# Side-chain edits in a minibinder against a Dasania Lrp/AsnC regulator

The target was an Lrp/AsnC family transcriptional regulator from Dasania, possibly a single domain of it. Its site comprised a strand available for backbone pairing, an adjacent acidic helix and nearby loops.

Target sequence: MTGTDELDRKIIDLLTTNSRESITQLAAALGVSRATVQERIRRLEKSRVIQSYTININPDYQRNLVSAHAMIAVDPKRNREVCNQLKKIPAIKSLYSVNGDYDVIAMLQEPTTEELDVQLEEIGCMEGVTRTSTLILLSKLL

Starting sequence of the 66-residue minibinder: SSDYGYYISFDDYNFANDIEYLEELIEEIEEIMEYMKENGADPRAYEIAKGFRDLKKRRLERLRAA

Predicted starting complex, target first:
């Protein structure tokens, strides 16, 4: 990540807040020329500091997904194998290696409680998974 | 933020077809559902809990009939 400076960081911050801000708006906010902003954005994209642009959809316009947080304990001899299998599961939206009584934490989302339950059961039955502790997320407070 | 009354915890999925485990889990979910009802929880949260309770009840019924 070397090669980004303070101006690059400010550009990233503004685009993170609103990626639809125009070059003109960014230039005005940052006190630099449009050409400068354009060049910096091109460089950030080419270097893949900016990897992609995406949208957030209001849940009211889509099916409400059912979410779970799974902590997964793994036989040390099979850790790599289990993690590689977990990475292939589309329902897993984030996956972290953690420290403590568990080795992996995963966030899962499925359209229905039945689909979520099936997926959680399959994870728990994987060879090498020794224990799971799962929290079904019932309400979002923020 | 603490949300102690608004989640369902599952341990050890190796017991997914264990009748005693399912009975205990269903009782836990029903206690959570009753708590939500008494405390005016979000109806969506109640419906998710009910969905899981109903799923586990159906599995328990199938295991008992086998």
């Amino acid at each position: 990540m070397t090669g980004t400076d303070e101006l690059d960081r400010k550009i990233i911050d503004l685009l993170t807040t609103n990626s639809r801000e125009s070059i003109t708006q960014l230039a005005a906010a940052l006190g630099v020329s449009r050409a400068t902003v354009q060049e910096r954005i091109r460089r950030l994209e080419k270097s893949r500091v900016i990897q992609s642009y995406t949208i957030n959809i209001n849940p009211d316009y889509q099916r409400n997904l059912v979410s779970a947080h799974a902590m997964i304990a793994v036989d040390p001899k099979r850790n790599r194998e289990v993690c590689n299998q977990l990475k292939k599961i589309p329902a897993i939206k984030s996956l972290y290696s953690v420290n403590g009584d568990y080795d992996v934490i995963a966030m899962l989302q499925e359209p229905t409680t039945e689909e979520l339950d099936v997926q959680l059961e399959e994870i728990g039955c994987m060879e090498g998974v020794t224990r799971t502790s799962t929290l079904i997320l019932l309400s979002k407070l923020l | 933020s603490s949300d102690y009354g608004y989640y369902i915890s599952f341990d050890d999925y190796n017991f997914a077809n264990d009748i005693e485990y399912l009975e205990e889990l269903i009782e836990e979910i029903e206690e959570i559902m009753e708590y939500m009802k008494e405390n005016g929880a979000d109806p969506r949260a109640y419906e998710i809990a009910k969905g899981f309770r109903d799923l586990k009840k159906r599995r328990l019924e199938r295991l008992r009939a086998a």

In the starting model, the binder's strand and flanking loops paired with target T132 to L138, while its second helix lay against target L138 and the acidic helix. All structures and binding effects were computed, and none was tested by experiment.

## 1. M36N and F52Y

Binder M36, in the first helix, rested against target L138, and F52, in the second, against target T113, L116 and I136. Editing both left predicted affinity about the same. N36 only grazed target L138 and S139, while Y52 exchanged L116 for D117 and hydrogen-bonded to its backbone. Losses and gains may have balanced.

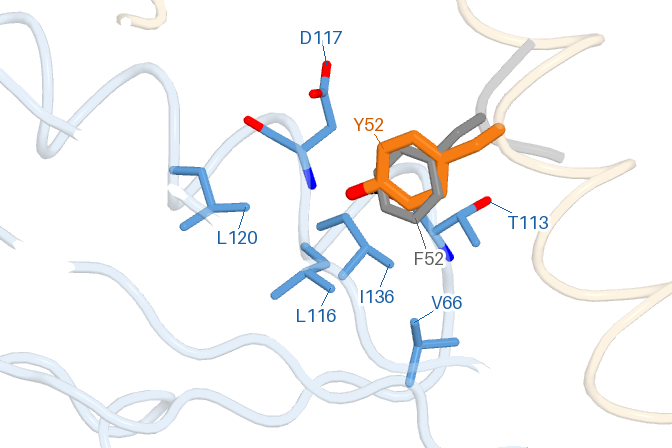
F52Y is shown with the old side chain in gray, the new one in orange and target residues, including T113, L116, D117 and I136, in blue. Dashes in these pictures mark polar contacts in a single prediction; a bond that most other predictions lack is treated as absent in the text.

## 2. N14R

Binder loop residue N14 lightly touched target G124, C125 and T130. With arginine there, predicted affinity was essentially unchanged. R14 found no steady partner, and binder D11 lost its hydrogen bond to target S133.

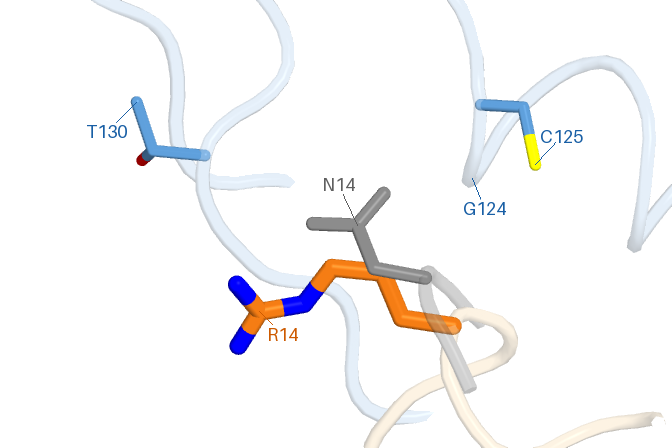
N14R is shown beside target G124, C125 and T130.

## 3. Y4K

Y4, in the binder's N-terminal loop, had no stable target contact. The lysine variant performed much like the starting design in silico. K4 was equally unengaged, which probably explained the tolerance, although binder D12 and Y13 lost contacts.

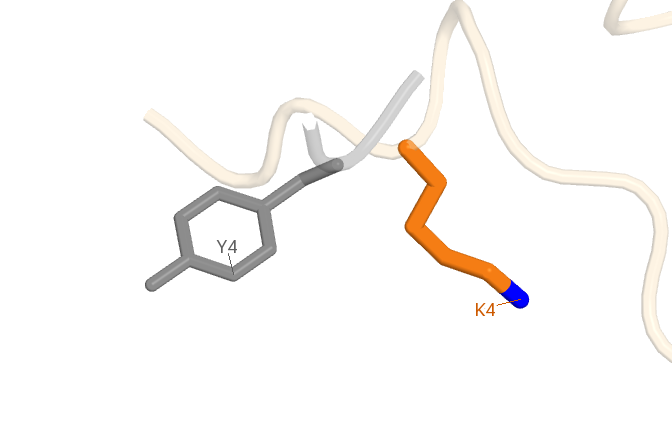
Y4K is shown with no target residue near enough to draw.

## 4. A45V and F52N

In the binder's second helix, A45 touched target L138 and F52 covered target T113, L116 and I136. Predicted affinity fell with the paired edits. V45 reached target I136 and L138, but N52 made only a backbone hydrogen bond to target D117. The pose shifted, and binder Y6 and I8 lost their backbone pairing. Removing the aromatic ring or crowding position 45 could have been responsible.

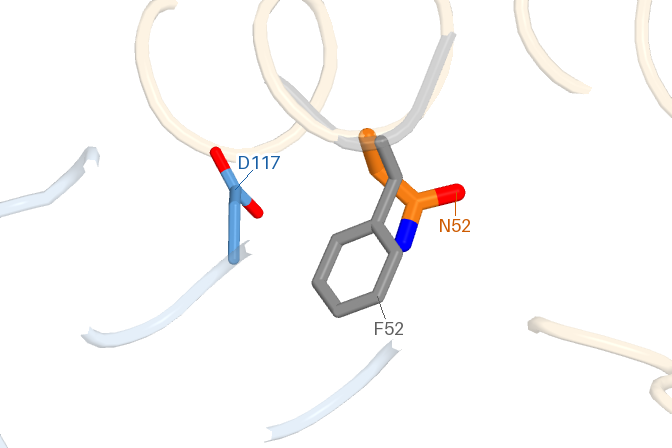
F52N is shown near target D117, with the old binder overlaid on the new pose.

## 5. S1F

The binder's first residue, S1, brushed target L141. Phenylalanine made no appreciable difference to predicted affinity. The ring settled nowhere on the target, perhaps because the chain end was too mobile.

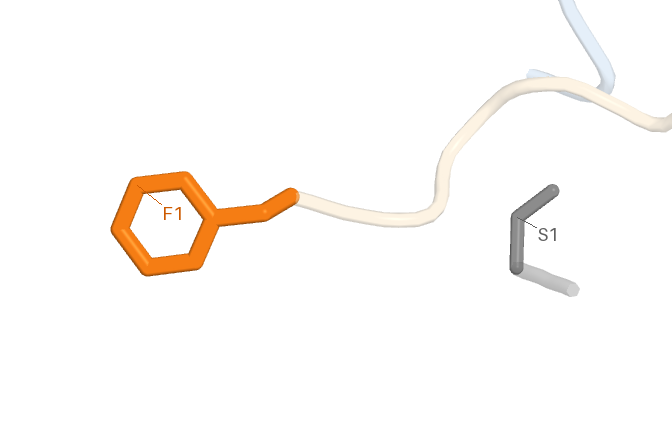
S1F is shown with the old binder overlaid on the new pose and no target residue within drawing range.

## 6. Y7F

Binder strand residue Y7 lay against target L135. Removing its hydroxyl was predicted to leave binding about level. F7 retained L135 and added target L137, suggesting that the ring alone sufficed on this nonpolar surface.

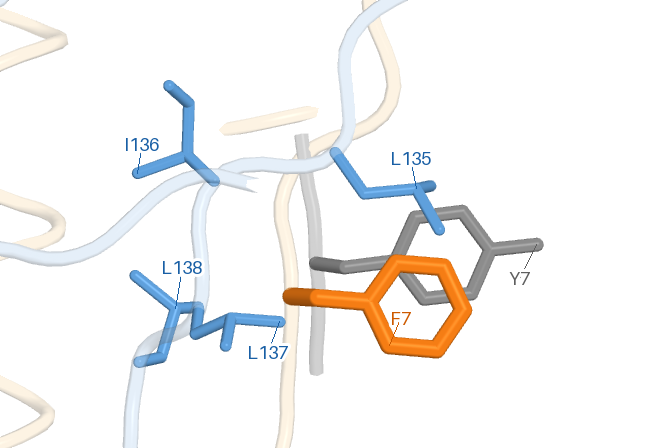
Y7F is shown beside target L135, I136, L137 and L138.

## 7. A16K

A16, in the loop after the binder's strand, made marginal contact with target E121. Predicted affinity held steady with lysine. K16 only skimmed target E121 and C125, forming no salt bridge despite the nearby opposite charge.

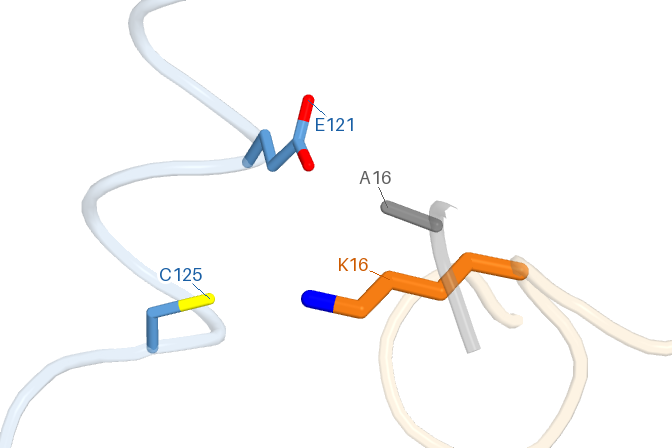
A16K is shown near target E121 and C125.

## 8. D12H

Binder loop residue D12 shared a backbone hydrogen bond with target T132. The histidine variant had similar predicted affinity. H12 lost that bond and leaned on target L120 instead, possibly a compensating exchange.

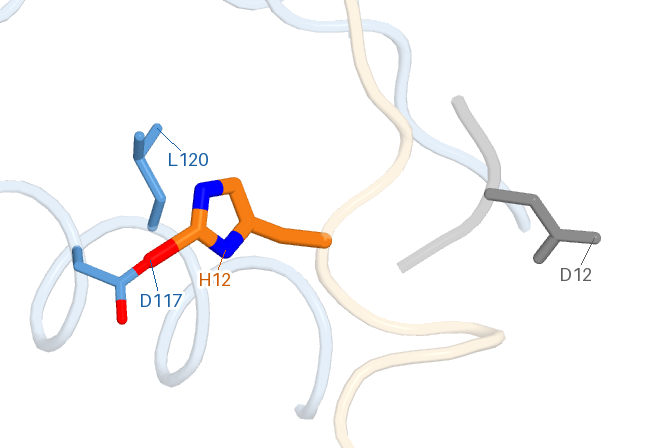
D12H is shown near target D117 and L120, with the old binder overlaid on the new pose.

## 9. A45P

Binder A45 sat against target L138. Proline was predicted neither to strengthen nor to weaken binding appreciably. P45 kept L138 and added target S139. Proline often disrupts helices, but its location near the start of this one may have made it acceptable.

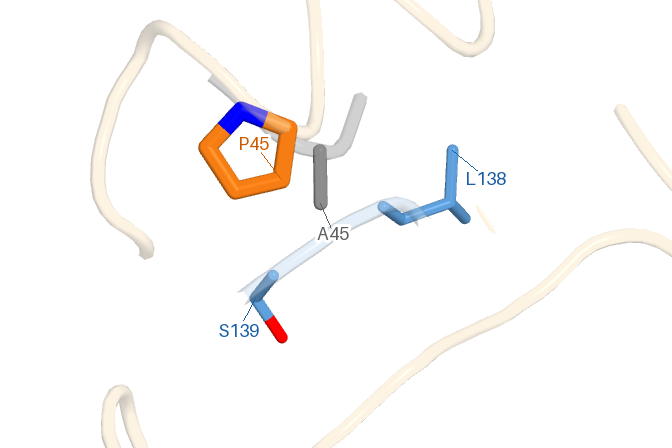
A45P is shown beside target L138 and S139.

## 10. R44F

R44, in the binder's second helix, contacted target loop residue N64. Predicted affinity scarcely moved with phenylalanine. F44 lay against target N64 and L65, so the positive charge appeared dispensable in this setting.

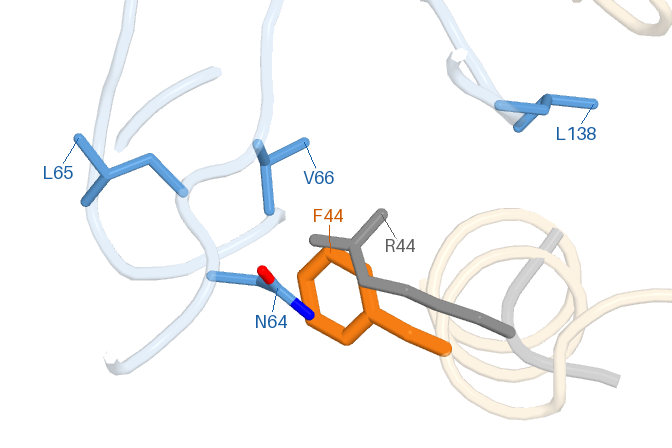
R44F is shown with target N64, L65, V66 and L138.

## 11. D11S

Binder strand residue D11 hydrogen-bonded to target S133. The serine variant roughly matched the starting design in silico. S11 made only glancing contact with target T132 and S133, suggesting that the lost bond had contributed little.

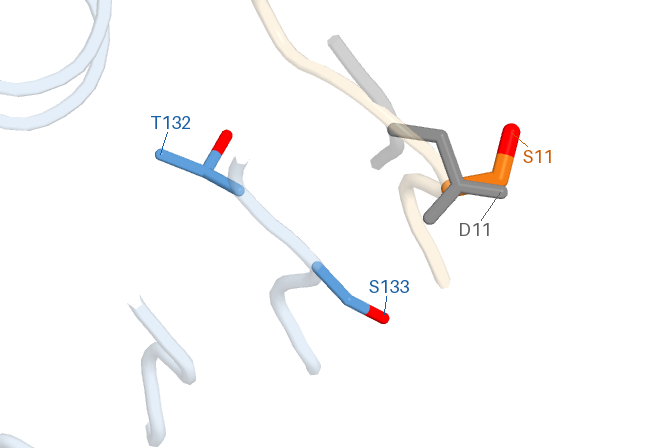
D11S is shown beside target T132 and S133.

## 12. S9A

S9, also in the binder's strand, grazed target T134 and L135. Alanine left predicted affinity much as it was. A9 kept the same faint contacts, implying no important role for the serine hydroxyl.

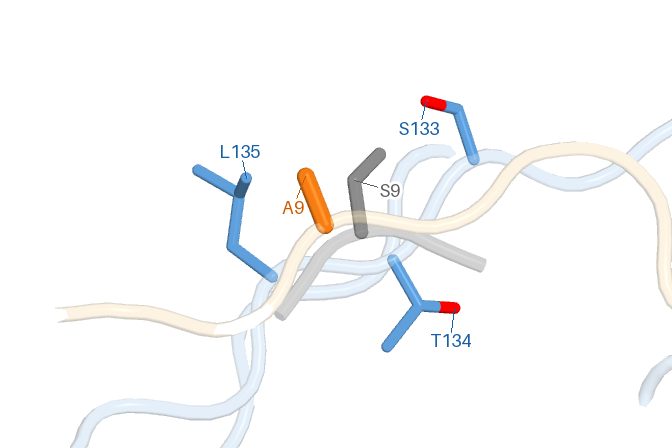
S9A is shown beside target S133, T134 and L135.

## 13. Y13R and F52S

Binder Y13 rested on target L120 and E121, and binder F52 on target T113, L116 and I136. Predicted affinity fell sharply when both were replaced. The binder could not be placed reliably, so no new contacts could be assigned. Losing both rings plausibly removed much of the packing against the target helix, although their separate effects were unresolved. The starting design remained the best design so far.

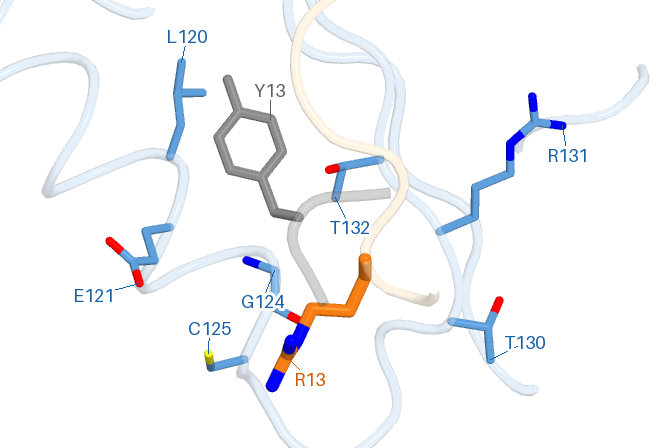
Y13R is shown with target residues including L120, E121, G124 and T132.

## 14. S9N and N14R

Binder S9 lightly touched target T134 and L135, as binder N14 did target G124, C125 and T130. Together the edits raised predicted affinity, and this variant became the best design so far. N9 settled against target L135, while R14 lay along target G124 and T130 and hydrogen-bonded to the T130 backbone. Binder D12 also gained hydrogen bonds to target T132.

The longer side chains may have secured the strand and its following loop together. N14R alone had been neutral and S9N was not tried alone, so neither edit could take sole credit.

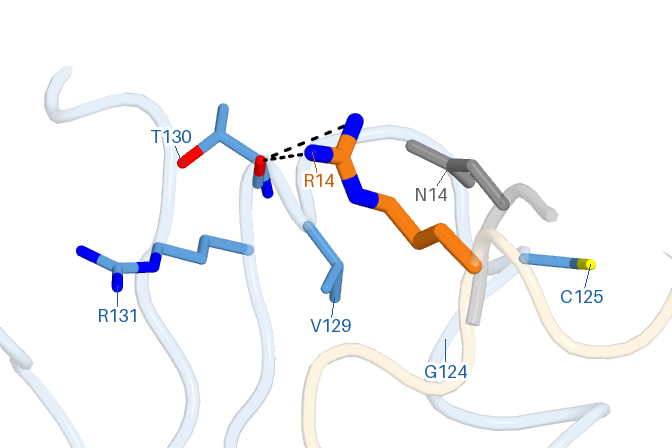
N14R is shown with target G124, C125, V129, T130 and R131.

## 15. I8L

In the design carrying S9N and N14R, binder I8 paired with the backbone of target I136 and packed against I136 and L138. Leucine was predicted to strengthen binding and was carried forward. L8 had the same partners, and binder R14 additionally reached target R131. Moving the side-chain branch outward may have improved the hydrophobic fit, but the contacts at position 8 did not themselves explain the gain.

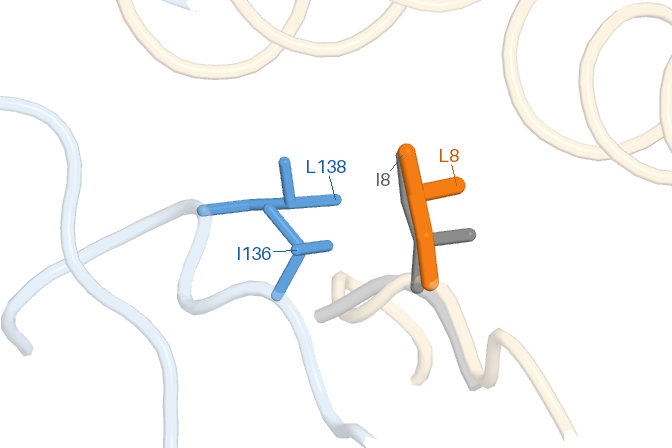
I8L is shown against target I136 and L138.

## 16. F10L

Binder strand residue F10 paired with the backbone of target T134 and touched target I136. The leucine variant outperformed the best design so far in silico and replaced it. L10 preserved both interactions, binder D11 gained a backbone hydrogen bond with target T134, and binder Y6 reached target S139 and L141. A smaller hydrophobic side chain possibly let the strands sit together more closely.

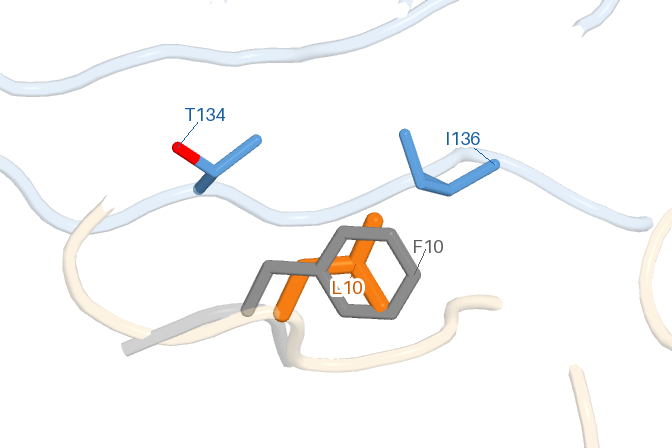
F10L is shown against target T134 and I136.

## 17. Y4K and L63V

Neither binder Y4 nor binder L63, late in the second helix, had a lasting target contact. Predicted affinity was comparable after both edits, and they were not kept. K4 just brushed target L138 and V63 remained unengaged, consistent with both positions being peripheral.

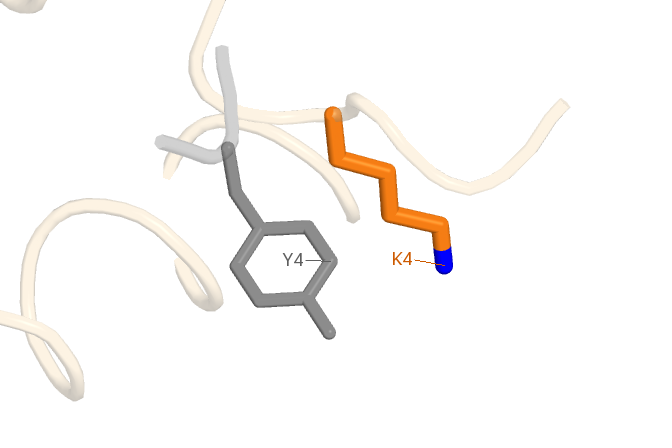
Y4K is shown with the old binder overlaid on the new pose and no target residue close enough to draw.

## 18. R14N

Binder R14 lay along target G124, T130 and R131 and hydrogen-bonded to the T130 backbone. Restoring asparagine made predicted affinity much lower, so arginine was retained. N14 still bonded to that backbone but lost the packing. In this background, arginine's long side chain apparently supplied something that the hydrogen bond alone could not.

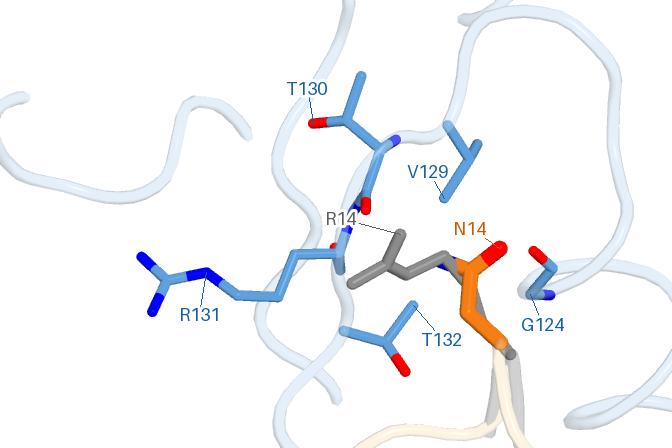
R14N is shown with target G124, V129, T130, R131 and T132.

## 19. R14D

Binder R14, with the same contacts to target G124, T130 and R131, was changed to aspartate. This variant underperformed by a wide margin in silico and was not kept. D14 held no steady contact, and binder D11 lost its backbone bond with target T134. The negative charge may have been unwelcome near the acidic helix, but the large drop with neutral asparagine suggested lost reach as the shared cause.

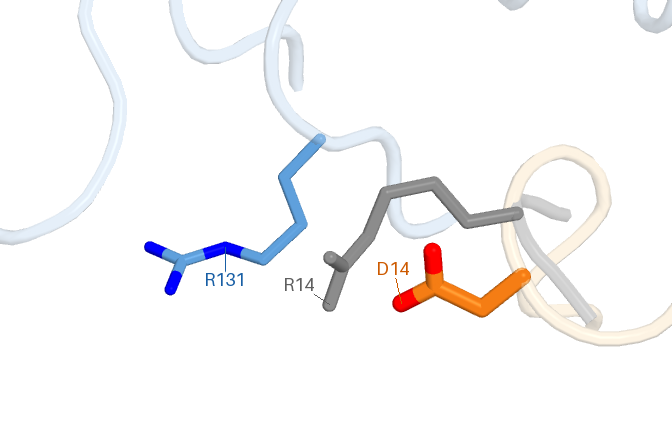
R14D is shown near target R131, with the old binder overlaid on the new pose.

## The resulting design and the target's preferences

The best design overall was variant 16, carrying I8L, S9N, F10L and N14R. Its predicted affinity was far higher than that of the starting design, and its interface was modeled with confidence.

Final sequence: SSDYGYYLNLDDYRFANDIEYLEELIEEIEEIMEYMKENGADPRAYEIAKGFRDLKKRRLERLRAA

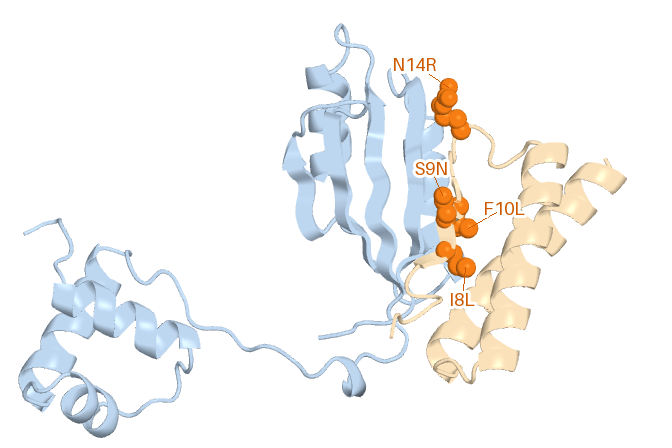
The final complex is shown with the target in pale blue, the binder in pale orange and side chains that differ from the start as orange spheres.

The predictions favored a binder that paired its backbone with target T134, I136 and L138 through positions 6, 8, 10 and 11. Leucine was preferred over isoleucine at binder position 8 and over phenylalanine at 10, both facing target I136. Target L135 accepted tyrosine or phenylalanine at binder position 7, with asparagine alongside at 9. At binder position 14, arginine reaching target G124, T130 and R131 was strongly favored alongside the edited strand, although it had made no difference in the starting design.

Against the target helix, the favored design placed the aromatic binder residues Y13 and F52, while binder K56, R58 and R59 formed salt bridges with the acidic target residues E114, D117 and E121. These basic positions were never edited, so their value was inferred only from contacts.

Edits near the binder's termini offered no predicted benefit. The predictions argued against short polar or acidic residues at position 14 once the strand was edited and, less certainly because the edits came in pairs, against exchanging the rings at 13 and 52 for charged or small polar side chains.